# A nanobody against an archaeal CBS domain protein

The target was a CBS domain-containing protein from Archaea, possibly a single domain of it. The site spanned its N-terminal strand, a neighbouring helix, and nearby strands and loops.

Target sequence: MSKPVITVSKDASIFEAVKLMDNHNIGDVPIVEDDKPVGIITERDILRKVVRKEIDIHNTKVTKIMTKNPVTVSHKASLLEVTRIMSKNNFRRLLVVKKKKLIGIVTAKDIITMMSA

Starting nanobody (VHH): QVQLQESGGGLVQPGGSLRLSCAASGDNFTILDMGWYRQAPGHQRELVAVKSRGGSATYTESVKGRFTISRDNARKMVYLQMNSLKPEDTAVYYCNALASRTSGNVITVYKYWGQGTQVTVSS

Structure prediction before any mutation:
């Protein structure tokens, strides 16, 4: 059983997302609305869109800098299907959904770990 | 749904004191952080103080030594003791809370605001 997926609502500020990244030692935070993924914000986004531009992290919502409409896979997707999507799109992480609701995340590291077992 | 209700604002002379209170209510949530932001006319809202569930506190530099944040986790209350008040502290003070809701293997963190309470420091 994987660790819980830590997400933030669309009304949260960048500060809350960064705090969750630090506190949970995670590189990505999905943004949700009614349990549905509407975006994702990464550490790279923080560097490129926030720090370099000196954005006020307390007064700017995550939705201003997030990547909208993140790529997802069904909870029923095969390992092969997941790896093909990651390779084709150069993604290291995919959101896992069931009936359009976010239920998890799978990473390239997870796939490597599963193959090494 | 978390609802926040502030009280304790008012008019006070420089050097005076006020104590703000905020009560959180609602079902199906875990309160993480509670704190205070303020907004003066013509300025952006700024953090004043925040207190984590575990007891650590963070203050903006301009209020250190004068303001004290405290918290009652059992009653879902946060308090701001404001001493040595200055005209520069005049603002609407907003209670703020982070709360989580768990659905299956997903934890979602929400940010909630109170309606604001006016603090005016003038001679």
């Amino acid at each position: 059983m994987s660790k819980p997926v830590i997400t933030v609502s669309k009304d949260a500020s960048i500060f809350e997302a960064v705090k969750l990244m630090d506190n949970h030692n995670i590189g990505d935070v999905p943004i949700v609305e009614d349990d549905k993924p509407v975006g994702i914000i990464t550490e790279r986004d923080i560097l490129r869109k926030v720090v370099r531009k000196e954005i006020d992290i307390h007064n700017t919502k995550v939705t201003k800098i997030m990547t909208k409409n993140p790529v997802t896979v069904s909870h029923k997707a095969s390992l092969l299907e997941v790896t093909r999507i990651m390779s084709k799109n150069n993604f290291r992480r995919l959101l896992v959904v069931k009936k359009k609701k976010l239920i998890g995340i799978v990473t390239a590291k997870d796939i490597i770990t599963m193959m090494s077992a | 749904q978390v609802q926040l209700q502030e009280s304790g604002g008012g008019l006070v002379q420089p050097g005076g004191s006020l104590r703000l209170s905020c009560a959180a209510s609602g079902d199906n949530f875990t309160i993480l952080d509670m704190g205070w932001y303020r907004q003066a006319p013509g300025h952006q809202r700024e953090l004043v103080a925040v207190k984590s569930r575990g007891g650590s506190a963070t203050y903006t530099e301009s209020v250190k030594g004068r303001f004290t944040i405290s918290r009652d986790n059992a009653r879902k209350m946060v308090y701001l003791q404001m001493n040595s008040l200055k005209p520069e502290d005049t603002a609407v003070y907003y209670c703020n809370a982070l709360a989580s809701r768990t659905s299956g293997n997903v934890i979602t963190v929400y940010k909630y605001w109170g309606q604001g309470t006016q603090v005016t420091v003038s001679s």

Numbering ran sequentially along each chain, not by an antibody scheme. All structures and binding outcomes came from computed predictions of the interface, not from measurement. Each mutant was built on the reference, the best design up to that point, and compared with it.

## CDR3 and CDR2 contacts

V106W replaced a CDR3 valine that rested against target L102 and I103. The mutant was predicted to bind much more weakly than the reference. It could not be placed reliably on the target, so its contacts were unknown; tryptophan may simply have been too large.

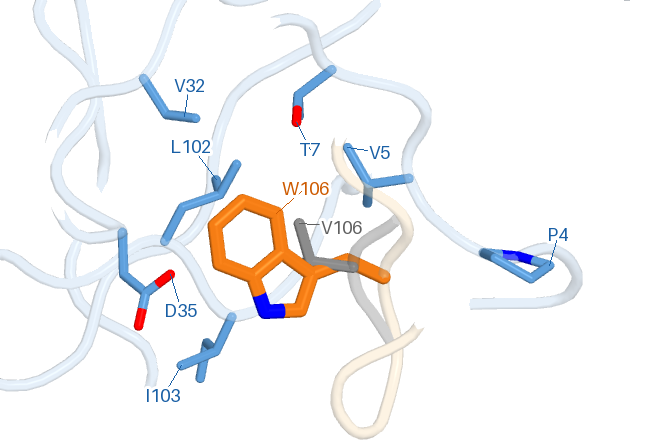
V106W near target V32, L102 and I103, with the old side chain gray, the new one orange and target residues blue. Here and below, any dashes link polar atoms that lie close in one sampled model; the text counts only contacts that most of the models share.

V50I changed a CDR2 valine with no consistent target contact. The swap made the nanobody a better predicted binder and was carried forward. Isoleucine reached target F15, its extra carbon probably adding hydrophobic contact with the ring.

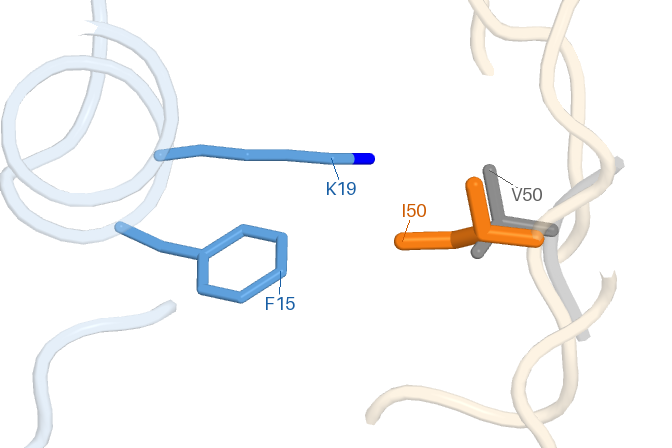
V50I beside target F15 and K19.

S103R altered a CDR3 serine that also lacked a lasting contact. In predicted binding the mutant was superior, and it became the reference. Arginine lay against target D35, formed a salt bridge with it and hydrogen-bonded to the backbone of target L102. Reaching surface that serine could not may have helped, though the role of charge was not isolated.

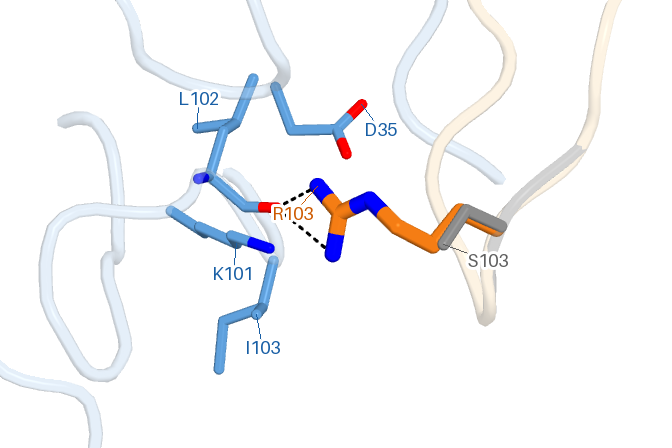
S103R with target D35, K101, L102 and I103.

## CDR3 along the target's N-terminal strand

T108S trimmed a threonine that hydrogen-bonded to target T7 and touched target V32. The nanobody ended up binding far worse in the prediction. Serine kept the hydrogen bond but lost V32, suggesting that threonine's methyl group mattered. Framework Y37 also lost its hydrogen bond to target H58.

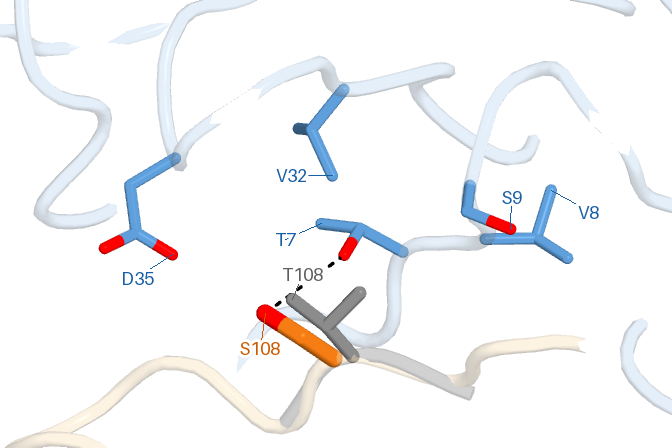
T108S among target T7, S9 and V32.

I107W enlarged a residue that sat against target P4 and I6 while its backbone bonded to target V5 and T7. Weaker binding was predicted. Tryptophan kept the backbone bonds and I6, but traded P4 for target L20. Framework Y37 and L47 lost their contacts with target H58, so the bulk may have shifted the whole nanobody.

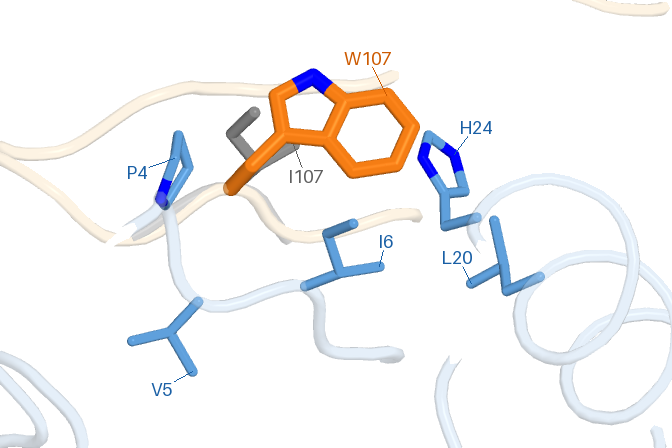
I107W near target P4, I6 and L20.

N105Y replaced an asparagine that paired with target V5, backbone to backbone. This made the nanobody a poorer predicted binder. The pairing survived, tyrosine touched target M1, and binder V106 gained contact with target V5. These added contacts did not explain the decline.

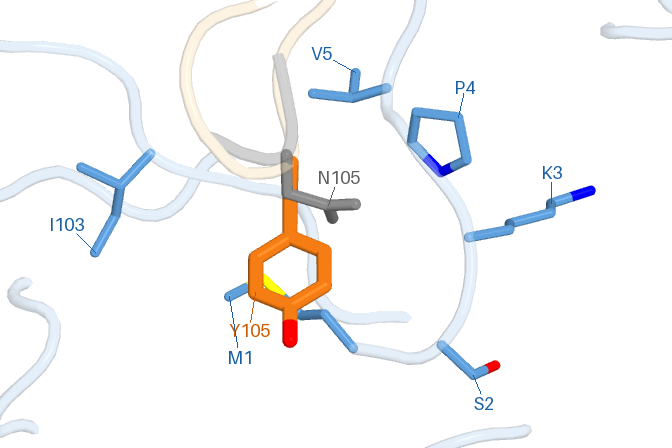
N105Y alongside target M1, K3 and V5.

N105E put a negative charge at the same V5-pairing position. Its predicted binding was far inferior to the reference's. The backbone bond again remained, but binder Y37 lost its hydrogen bond to target H58. Both replacements were larger than asparagine, which perhaps fitted best, although the local contacts gave no clear cause.

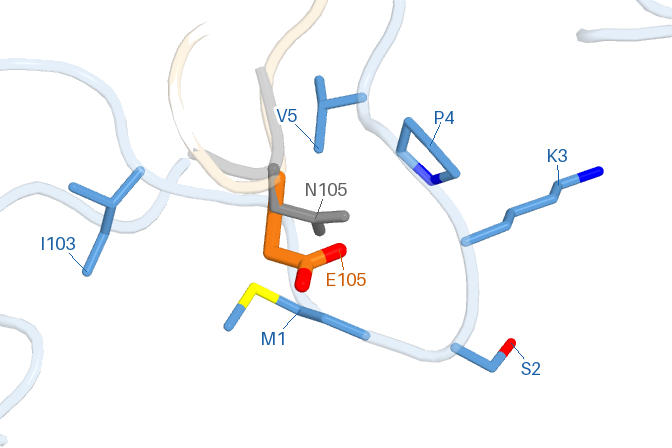
N105E alongside target K3, P4 and V5.

T108I removed the hydroxyl from the threonine contacting target T7 and V32. Predicted binding ended up about as before, and threonine stayed. Isoleucine kept V32 without the hydrogen bond to T7. Taken with the serine mutant, this suggested that nonpolar contact with V32 counted for more than the hydroxyl.

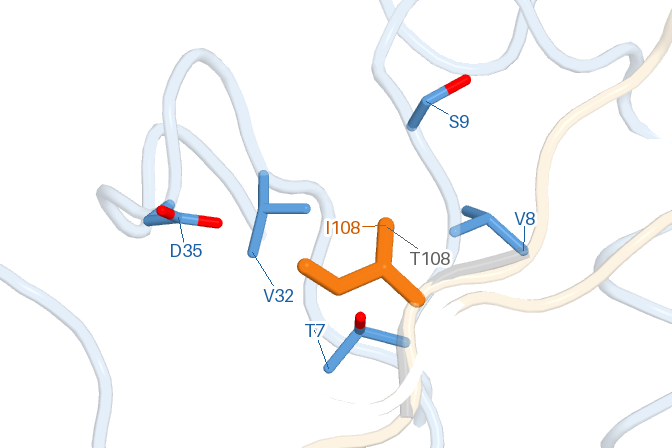
T108I among target T7, V8 and V32.

## CDR3 against the target helix

L98F exchanged a leucine lying against target E16 for an aromatic residue. The mutant was expected to bind more weakly than the reference. Phenylalanine still touched E16 but gained no partner; a rigid ring may have fitted less well there.

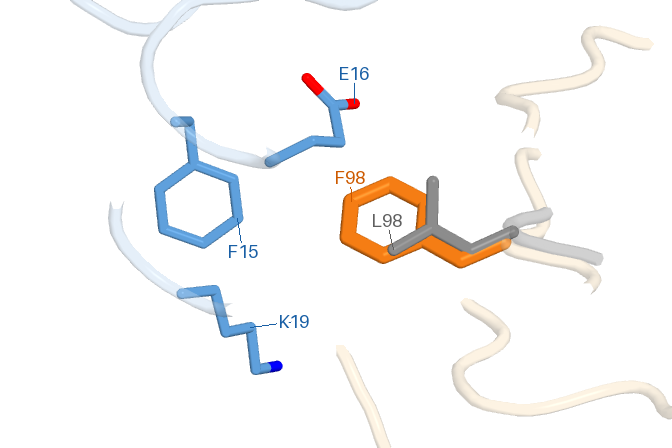
L98F facing target F15, E16 and K19.

L98H offered a polar ring in place of the same leucine on target E16. It made the nanobody a far poorer predicted binder. Histidine touched E16 and hydrogen-bonded to it, but framework Y37 and L47 lost target H58, and R45 lost its backbone hydrogen bond to target N59. Both rings appeared less suitable than leucine, and this one may have disturbed the docking.

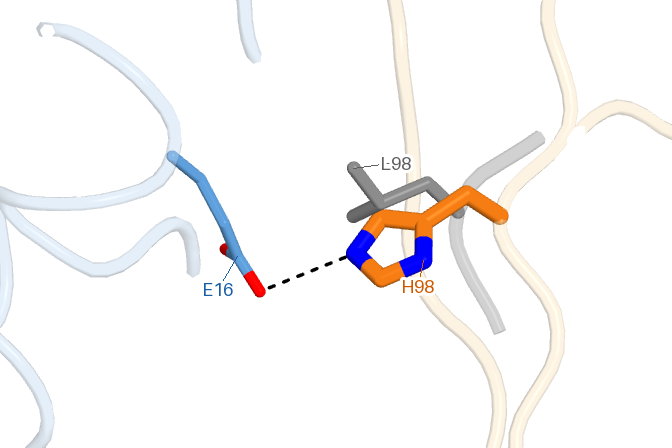
L98H facing target E16.

K111S shortened a lysine that lay along target E16, formed a salt bridge with it and hydrogen-bonded to target S13. The mutant was superior in predicted binding and became the reference. Serine made only a hydrogen bond to E16. The contacts alone did not explain the gain; possibly a short side chain cost less to immobilize and strip of water.

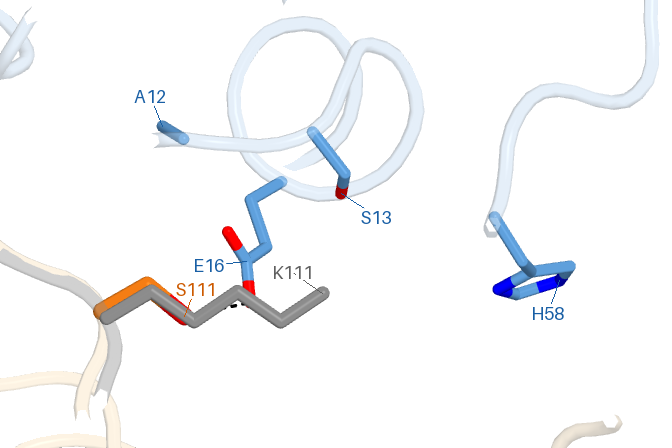
K111S near target S13 and E16.

## The CDR3 strand and its flanks

I107N made polar the isoleucine that touched target P4 and I6 and paired with target V5 and T7. The nanobody was predicted to bind about as well as before, and isoleucine stayed. Asparagine lost P4 but kept I6 and the backbone bonds. Given the tryptophan result, modest size seemed more important here than hydrophobicity.

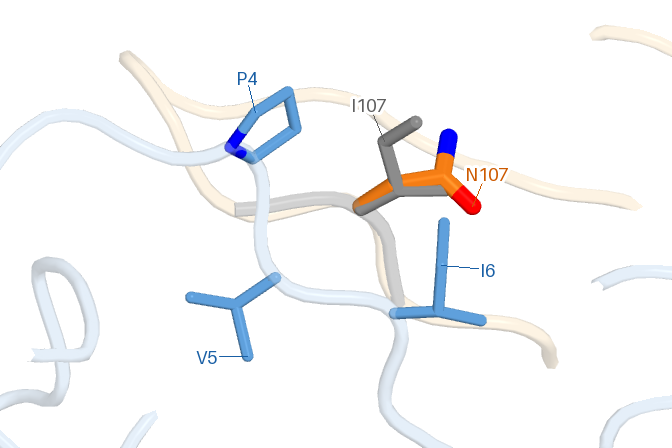
I107N beside target P4, V5 and I6.

Y110N removed a ring that rested on target S9. The prediction was for weaker binding than the reference. Asparagine only grazed S9, and framework Q44 lost contact with target N59. Tyrosine's broad face probably covered surface that the smaller residue could not.

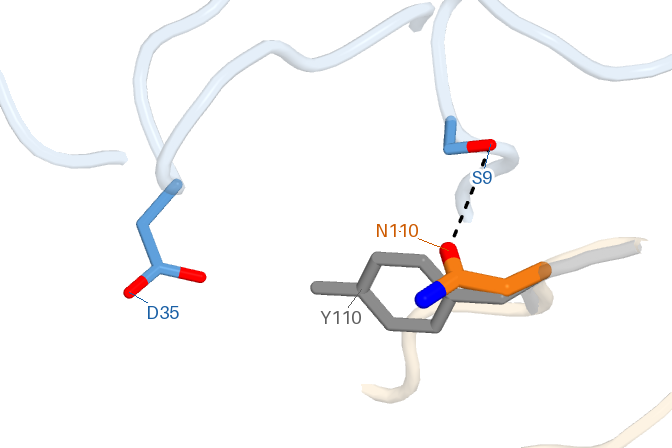
Y110N near target S9 and D35.

T108I was tried again, now with S111 present, on the threonine contacting target T7 and V32. It gave an equivalent predicted binder and was not adopted. Isoleucine again held V32 without bonding to T7, while binder Q44 lost target N59. The hydroxyl once more looked dispensable.

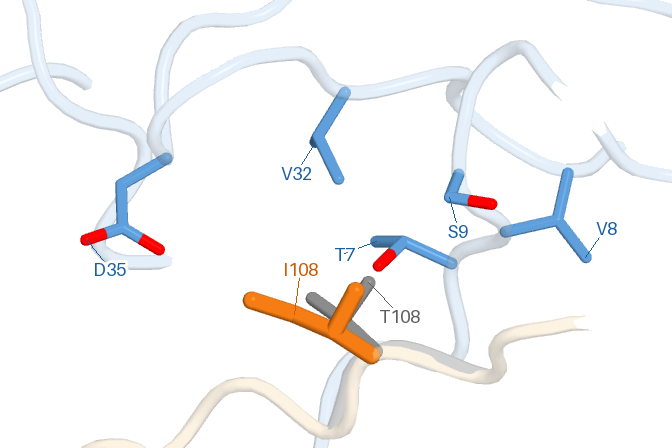
T108I with target T7, S9 and V32.

R103L replaced the arginine that engaged target D35 and the backbone of target L102. Predicted binding was on par with the reference, so arginine stayed. Leucine scarcely reached D35, and binder I107 lost contact with target I6. The salt bridge thus seemed unnecessary, and arginine's advantage over serine may have owed more to size than to charge.

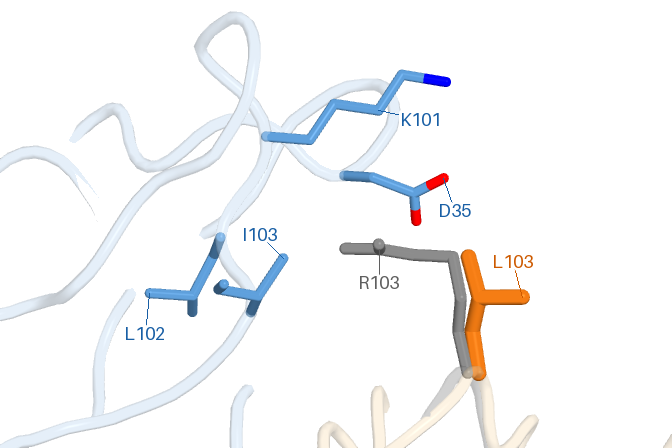
R103L near target D35 and L102.

## CDR2 against the target helix

I50L moved the branch point of the side chain touching target F15. Binding ended up about the same in the prediction, and isoleucine was retained. Leucine touched both F15 and target K19, while binder R101 lost its salt bridge to target D35. Either isomer seemed long enough to reach the ring.

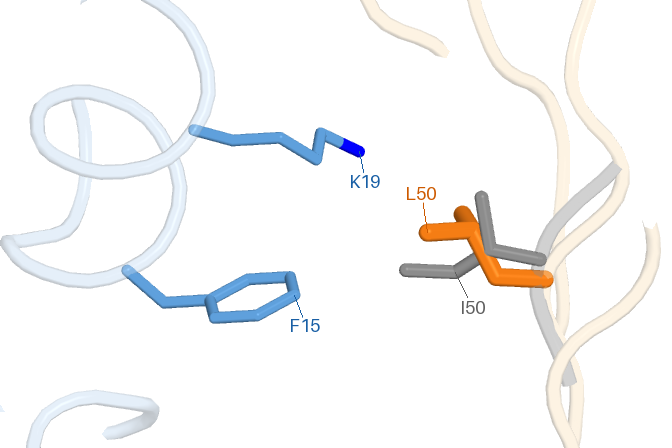
I50L beside target F15 and K19.

## The whole interface

The best design carried V50I/S103R/K111S. It was predicted to bind far better than the starting nanobody, with a confidently modelled interface.

Final sequence: QVQLQESGGGLVQPGGSLRLSCAASGDNFTILDMGWYRQAPGHQRELVAIKSRGGSATYTESVKGRFTISRDNARKMVYLQMNSLKPEDTAVYYCNALASRTRGNVITVYSYWGQGTQVTVSS

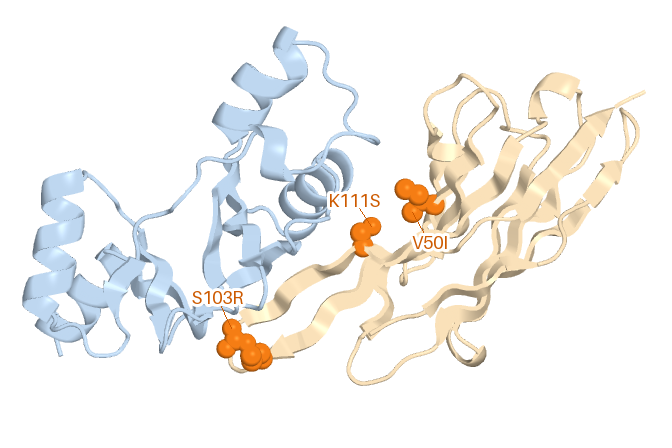
The final complex, with the target pale blue, the binder pale orange and side chains that differ from the start as orange spheres.

The predictions favored a CDR3 whose backbone paired with target V5, T7 and S9 through binder positions 105, 107 and 109. Along that stretch they preferred asparagine at 105, valine at 106 against target L102 and I103, a modest side chain at 107, threonine or isoleucine at 108 to reach target V32, and tyrosine at 110 over target S9. At binder position 103, arginine and leucine served equally.

On the target helix, they favored isoleucine or leucine at binder 50 against F15, with leucine at 98 and serine at 111 facing E16. The salt bridge from binder D33 to target K19 and the framework contacts with target H58 and N59 completed the interface, though those binder residues were never swapped.

The changes to avoid were aromatic rings at 98, 105, 106 and 107, glutamate at 105, and shrinking 108 or 110. A new hydrogen bond or salt bridge was a less dependable guide to predicted binding than a side chain of suitable size and shape.